# Substitutions in a nanobody modelled against a Certrevirus endonuclease

The starting design was a 114-residue nanobody (VHH) modelled against an endonuclease from Certrevirus, whose sequence here may cover only one domain. All structures and changes in binding described below were computed, and none was measured.

Target sequence: MNPDDLLPTVTAIVGYDIYPHYLVTKGKLLPGGKVKTDCGTYAADSILRILPESDYEQYEATRRKVSSEYREKERQLRVDILKQNGVNFLPVK

Starting nanobody: QVQLQESGGGLVQAGGSLRLSCAASGSSFSIYVAGWYRQAPGKQREFVAISFNGFTIYAGSVKGRFTISRDNAKNTVYLQMNSLEPEDTAVYYCNVVIGGQEYWGQGTQVTVSA

Predicted structure:
């Protein structure tokens, strides 16, 4: 039996306090509060939330929606700032 | 240098209770991650409980019976074990993260008699 088989599988929200983006991932919850995934192991200080394994799809769908909405607002803000500073894009008619 | 002192193990009859303690010394940092693991003879070490970032997770076999807690002033982690069963018999290890480093206790024997 693989020792990891005795560890719970969890959904983890991974990120950093100073960045607006986060990752939703699944993995084995290791000693020291680490989460081992196919893409690597995340340390406890980068884990914002631990959730049941079954919550993965719900939280990943939410992450994608948030990311999409954030990108559109960011695009609009960039356009507004450029206009305020006299930088105009060529008109499309 | 961080040192962990585990205590509170022993022999208890089924249905009884024990409280394990794991006291950390030698660091000015508080315990960030606190966990308990156990290993029965001839078995692999298994997860019991972990607490960090306001989250607490228990193994299914102990949920509702065991409670992990900590006292930051004493830099000490506890495991309250209620309604003990013979299958809880094992060596219990505390595992902590302090100052970005992971430490393991020496283990304390818990024996639950029928």
């Amino acid at each position: 039996m693989n020792p990891d088989d005795l560890l719970p599988t969890v959904t983890a929200i991974v990120g950093y306090d100073i960045y607006p983006h986060y990752l939703v991932t699944k993995g084995k919850l290791l000693p020291g509060g680490k989460v081992k995934t196919d893409c690597g192991t995340y340390a406890a200080d980068s884990i914002l939330r631990i959730l049941p394994e079954s919550d993965y799809e719900q939280y990943e769908a939410t992450r994608r929606k948030v990311s999409s909405e954030y990108r559109e607002k960011e695009r609009q803000l960039r356009v507004d700032i450029l206009k305020q500073n006299g930088v105009n894009f060529l008109p499309v008619k | 240098q961080v040192q962990l002192q585990e205590s509170g193990g022993g022999l208890v009859q089924a249905g009884g209770s024990l409280r394990l303690s794991c006291a950390a010394s030698g660091s000015s940092f508080s315990i960030y991650v606190a966990g308990w693991y156990r290993q029965a003879p001839g078995k692999q070490r298994e997860f019991v409980a972990i607490s960090f970032n306001g989250f607490t997770i228990y193994a299914g076999s102990v949920k509702g019976r065991f409670t992990i807690s900590r006292d930051n002033a004493k830099n000490t982690v506890y495991l309250q074990m209620n309604s003990l069963e013979p299958e809880d018999t094992a060596v219990y290890y505390c595992n902590v993260v302090i100052g970005g480093q992971e430490y393991w206790g020496q283990g304390t024997q818990v024996t639950v008699s029928a």

Numbering is sequential along each chain and follows no antibody scheme. The nanobody's CDR2 lay along target residues 47–50, with F52, F55 and I57 supplying hydrophobic contacts and N53 hydrogen-bonding to the backbone of target I47. In CDR1, Y32 rested against the target's helical A44 and D45. The target's P31–G32 loop was enclosed by nanobody Y37, W104, V33, V97 and N95, while E102 formed a salt bridge with target K34. Framework residues Q44, E46 and F47 met the target's N-terminal segment.

Each variant was compared with the baseline, the best design up to that point.

## F52->W

F52->W left predicted binding about the same, and the starting design remained the baseline. The larger CDR2 ring kept phenylalanine's contacts with target G33, A44, I47 and I50, reached L29, and hydrogen-bonded to the backbone of A44. Nanobody F55 also gained contact with target I50, but N53 lost its hydrogen bond. The site apparently had room for either aromatic residue.

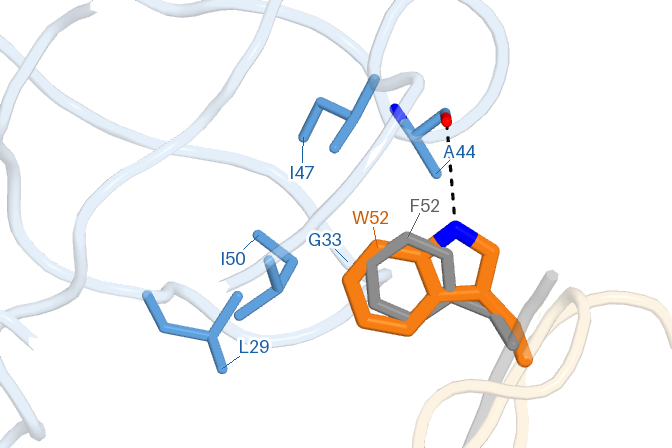
F52->W beside target L29, G33, A44, I47 and I50, with the old side chain gray, the new one orange and target residues blue. Only one of the repeated predictions is pictured each time, with dashes for its possible hydrogen bonds; the text counts only contacts that most of the models share.

## F55->D

F55->D came out ahead in the prediction and became the baseline. In CDR2, phenylalanine had lain against target L48 and R49. Aspartate gave up L48 but formed a salt bridge with R49, touched target I50 and hydrogen-bonded to its backbone. Pairing a carboxylate with the arginine plausibly contributed to the gain. Elsewhere, nanobody F47 and I50 reached target L29, Y32 exchanged its D45 contact for a hydrogen bond to the A44 backbone, and N53 lost its bond to target I47.

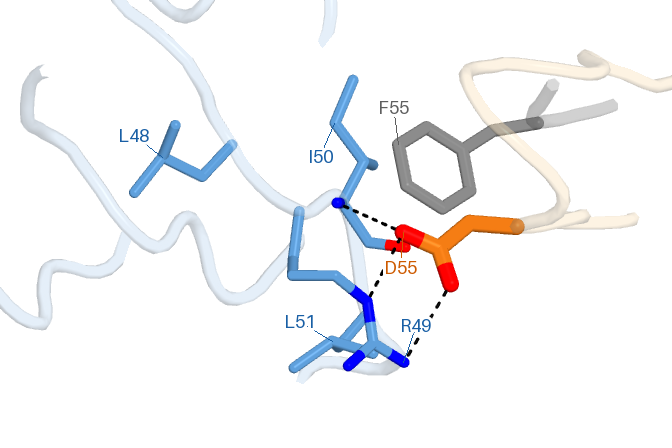
F55->D with target L48, R49, I50 and L51.

## I57->Y

With I57->Y, the modelled interface deteriorated, and the substitution was not kept. In the baseline, this CDR2 isoleucine sat against a hydrophobic patch of target V10, I50, L51 and P52. Tyrosine retained all but L51, while nearby D55 stopped nestling against target I50. The N53 hydrogen bond and the Y32 contact with target D45 returned. The ring may have disturbed the arrangement around D55.

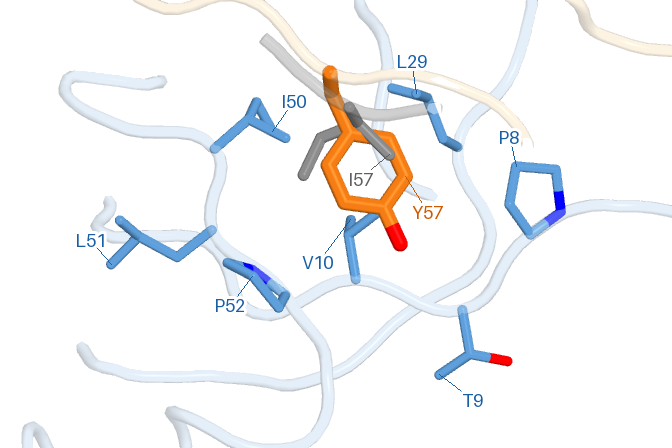
I57->Y among target residues including V10, I50, L51 and P52.

## E102->P

E102->P was expected to reduce affinity, so the baseline stood. In that baseline, the CDR3 glutamate leaned against target P31 and G32, whereas proline made no lasting contact. Uncovering this loop probably cost something, and proline's restricted backbone may also have suited CDR3 poorly.

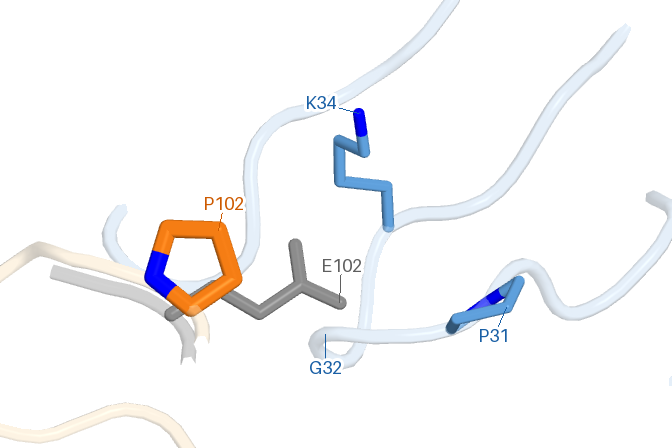
E102->P near target P31, G32 and K34.

## S30->R + I57->Y + G100->S

The combination S30->R + I57->Y + G100->S came out behind in the prediction and was set aside. Positions 30 in CDR1 and 100 in CDR3 had no consistent target contact before or after. Y57 covered the whole patch this time and reached target P8, and the N53 hydrogen bond returned, but D55 again lost its close fit against target I50. The recurrence suggested tension between Y57 and D55, although the other substitutions could have contributed.

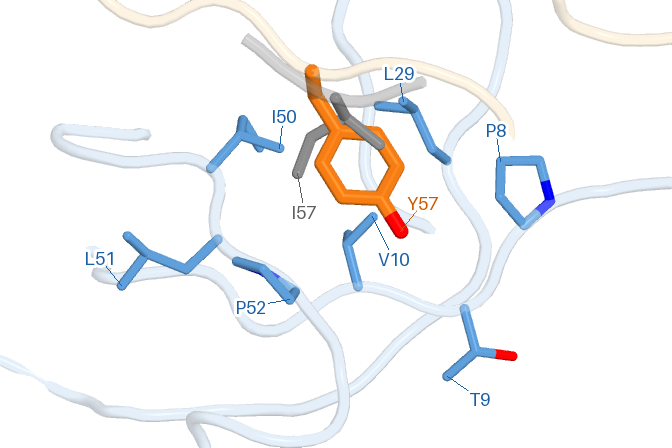
I57->Y in this variant, with target residues including P8, V10, I50, L51 and P52.

## Y32->F + V33->H + V97->G

Predicted binding weakened with Y32->F + V33->H + V97->G, and none was retained. F32 stayed against target A44 but lacked tyrosine's hydrogen bond to its backbone. H33 kept valine's contact with target G32 and added a backbone hydrogen bond there, while glycine at CDR3 position 97 no longer reached G32. The lost bond and thinner cover over the loop may have outweighed that addition, but the effects could not be separated.

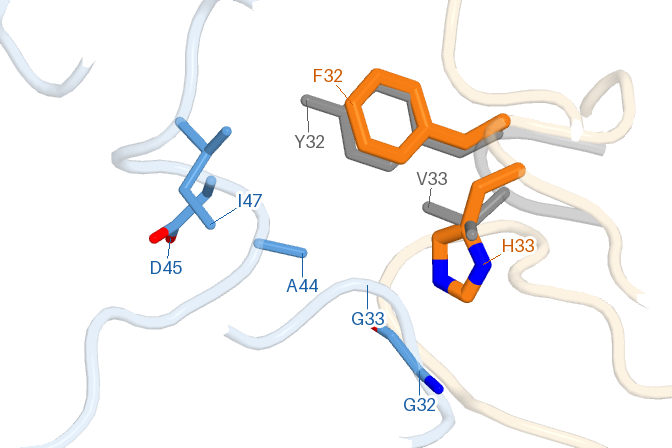
V33->H and Y32->F with target G32, G33, A44, D45 and I47.

## N53->P + D55->F + I57->Y

N53->P + D55->F + I57->Y was expected to enhance affinity and became the new baseline. N53 had only grazed target I47 and L48, and proline made no sustained contact. The restored F55 gave up aspartate's salt bridge and hydrogen bond but spread across target L48, R49 and I50. Y57 covered target V10, I50, L51 and P52, as isoleucine had. Nanobody Y37 reached target L7, Q44 hydrogen-bonded to the D4 backbone, and Y32 traded its A44 hydrogen bond for contact with D45.

Tyrosine at 57 had accompanied poorer predictions beside D55, so its value appeared to depend on its neighbours. The aromatic pair may have fitted the strand better together, or proline may have stiffened the CDR2 turn. No single substitution could be credited.

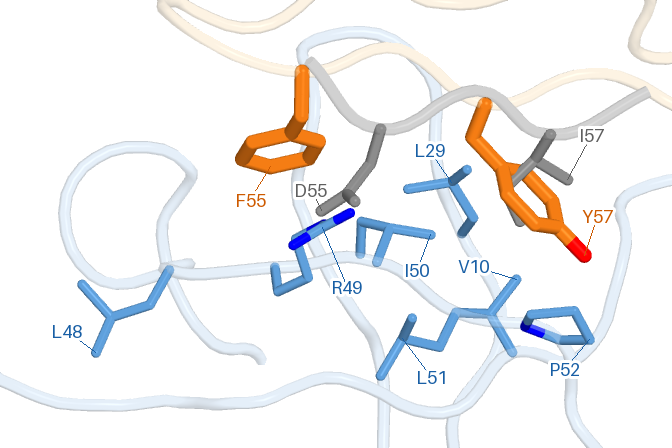
I57->Y and D55->F with target V10, L29, L48, R49, I50, L51 and P52.

## F55->W + Y57->L + N95->Q

F55->W + Y57->L + N95->Q fell far behind in the prediction and was dropped. The variant could not be placed reliably on the target, so its contacts were unknown. It altered both aromatic residues lying along target 48–52 and lengthened the CDR3 side chain that had hydrogen-bonded to the G32 backbone. Any of these might have spoiled the fit.

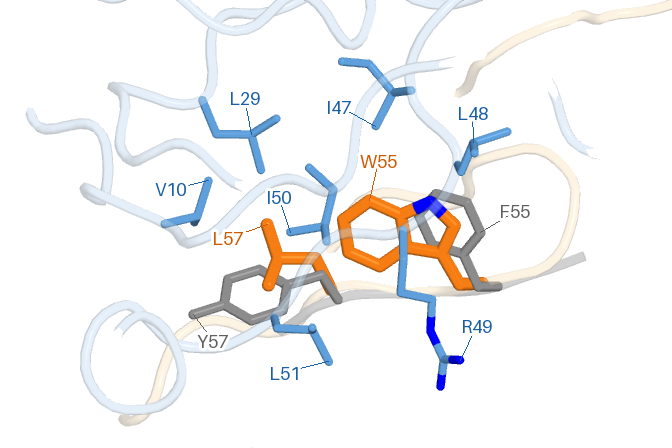
F55->W and Y57->L laid onto the baseline pose, with target residues including V10, L48, R49, I50 and L51.

## V33->R

On its own, V33->R was expected to reduce affinity sharply and was not adopted. No dependable binding geometry emerged. The CDR1 valine had sat directly against target G32, and a long, charged arginine was probably difficult to accommodate so close to the backbone of that loop.

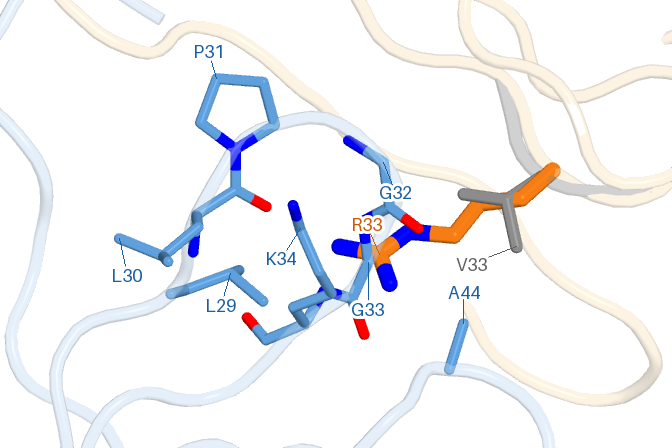
V33->R laid onto the baseline pose, with target L29 through K34 and A44.

## Y32->R + I50->M + Y57->G

The modelled interface deteriorated severely with Y32->R + I50->M + Y57->G, leaving the baseline in place. The variant's position on the target was uncertain. Previously, nanobody Y32 had met target A44 and D45, and nanobody I50 had touched L29. Glycine at 57 removed the entire side chain covering the hydrophobic patch, a plausible cause that this variant did not isolate.

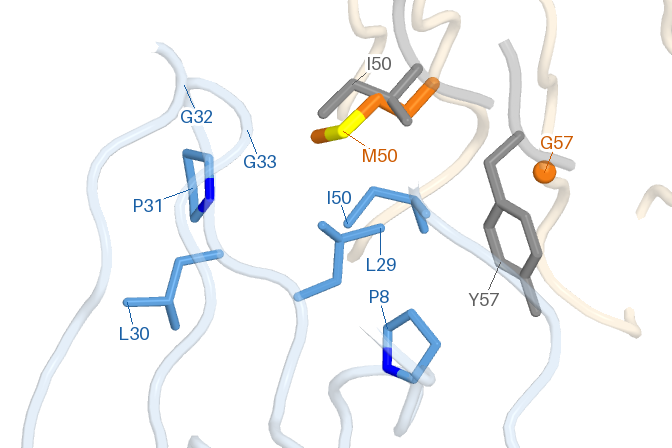
Y57->G and I50->M with target P8, L29 through G33, and I50.

## Y32->F

Y32->F alone made no appreciable difference to predicted binding, and tyrosine was kept. Phenylalanine lay against target A44 and D45 just as tyrosine had. The hydroxyl seemed dispensable in this baseline, where Y32 no longer hydrogen-bonded to A44.

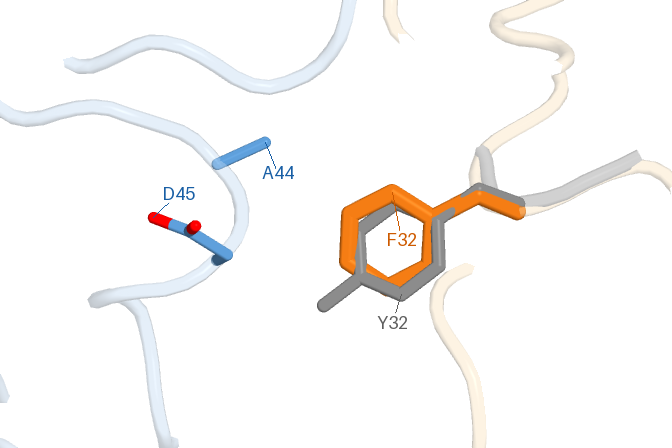
Y32->F beside target A44 and D45.

## Y57->L

Y57->L came out far behind in the prediction, and Y57 stayed. Leucine only brushed target V10 and L29, leaving I50, L51 and P52 without its cover. Nanobody Y32, V33 and Y37 also lost contact with target D45, G32 and L7, respectively, which suggested a wider shift. A new N95 contact with target P31 and an E102 salt bridge with K34 did not compensate. Hydrophobicity alone was evidently insufficient here, and this substitution might have been enough to explain the earlier triple variant containing it.

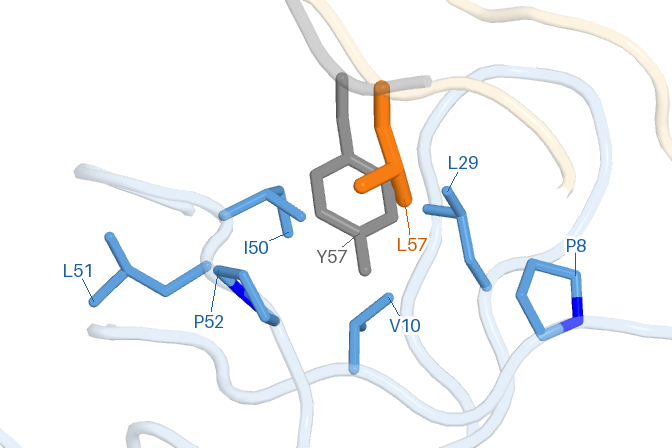
Y57->L with target P8, V10, L29, I50, L51 and P52.

## S28->T

Predicted affinity was essentially unchanged by S28->T, which was not carried forward. Neither serine nor threonine at this CDR1 position engaged the target, consistent with a conservative change away from the interface.

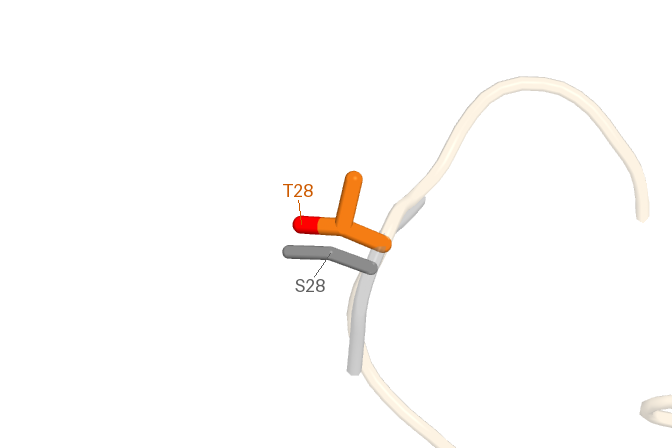
S28->T, with no target residue near enough to be drawn.

## Y32->F + V33->D + G54->F

A large loss of affinity was predicted for Y32->F + V33->D + G54->F, and the baseline was retained. The model gave no trustworthy placement. Because Y32->F alone had been neutral, the other substitutions were likelier causes. Aspartate put a charge where valine had met target G32, and phenylalanine added bulk to the CDR2 turn where glycine had made no regular contact.

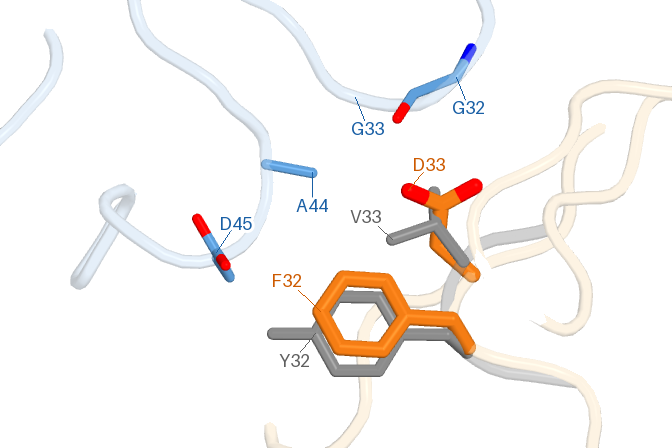
Y32->F and V33->D laid onto the baseline pose, with target G32, G33, A44 and D45.

## Y32->K + G54->R + Q101->S

Y32->K + G54->R + Q101->S came out level with the baseline in the prediction and did not replace it. Lysine exchanged the ring's contacts with target A44 and D45 for a salt bridge to D45, possibly an even trade. Positions 54 and 101 stayed clear of the target, and nanobody Q44 lost contact with target L6. Glycine therefore did not appear essential at 54.

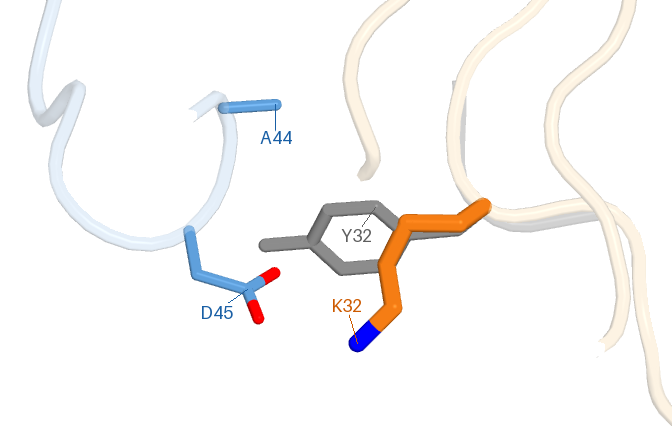
Y32->K near target A44 and D45.

## Y57->R

Y57->R was expected to reduce affinity greatly and was discarded. Its placement was too uncertain to assign contacts. A flexible, charged side chain was probably a poor substitute for the ring over the nonpolar target residues V10, I50, L51 and P52.

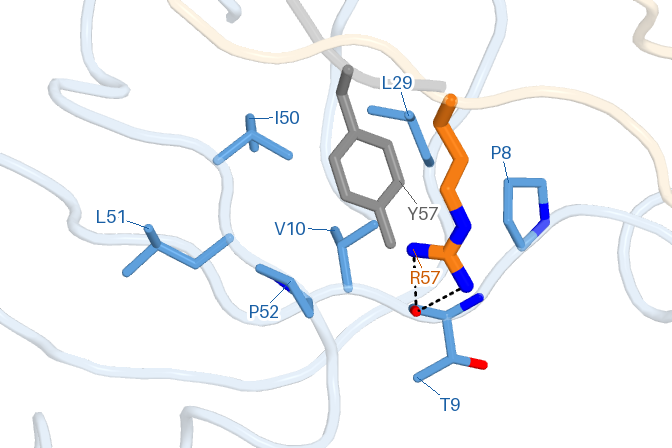
Y57->R with target residues including V10, I50, L51 and P52.

## The final design and the target's preferences

The best design overall came from N53->P + D55->F + I57->Y. With position 55 restored, it differed from the start only by N53->P + I57->Y. It came out far ahead of the start in the prediction, with a confidently modelled interface.

Final nanobody: QVQLQESGGGLVQAGGSLRLSCAASGSSFSIYVAGWYRQAPGKQREFVAISFPGFTYYAGSVKGRFTISRDNAKNTVYLQMNSLEPEDTAVYYCNVVIGGQEYWGQGTQVTVSA

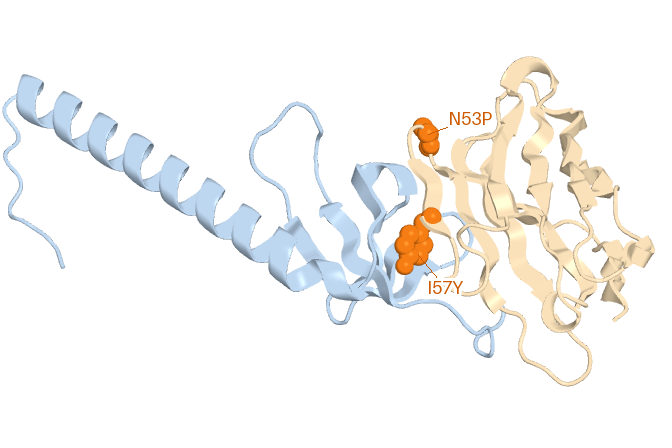
The final complex, with the target pale blue, the nanobody pale orange and side chains differing from the start as orange spheres.

The predictions favored an aromatic CDR2 face along target residues 47–52: phenylalanine or tryptophan at nanobody position 52, and F55 and Y57 together with P53. Aspartate at 55 offered an alternative pairing with target R49, but came out behind when combined with Y57.

At the target's P31–G32 loop, the favored design kept compact V33 and V97, the N95 hydrogen bond and E102, flanked by Y37 and W104. Its framework also held the target's N-terminus, with R45 forming a salt bridge to D5 and both R45 and F47 making backbone hydrogen bonds to L6, although these framework positions were never varied. Nanobody position 32 was more permissive, accepting an aromatic ring or, in one combination, a lysine facing target D45.

The predictions argued against leucine or arginine in place of Y57, arginine at 33 and proline at 102. Glycine at 57 or 97 and aspartate at 33 were also suspect, though tested only alongside other substitutions.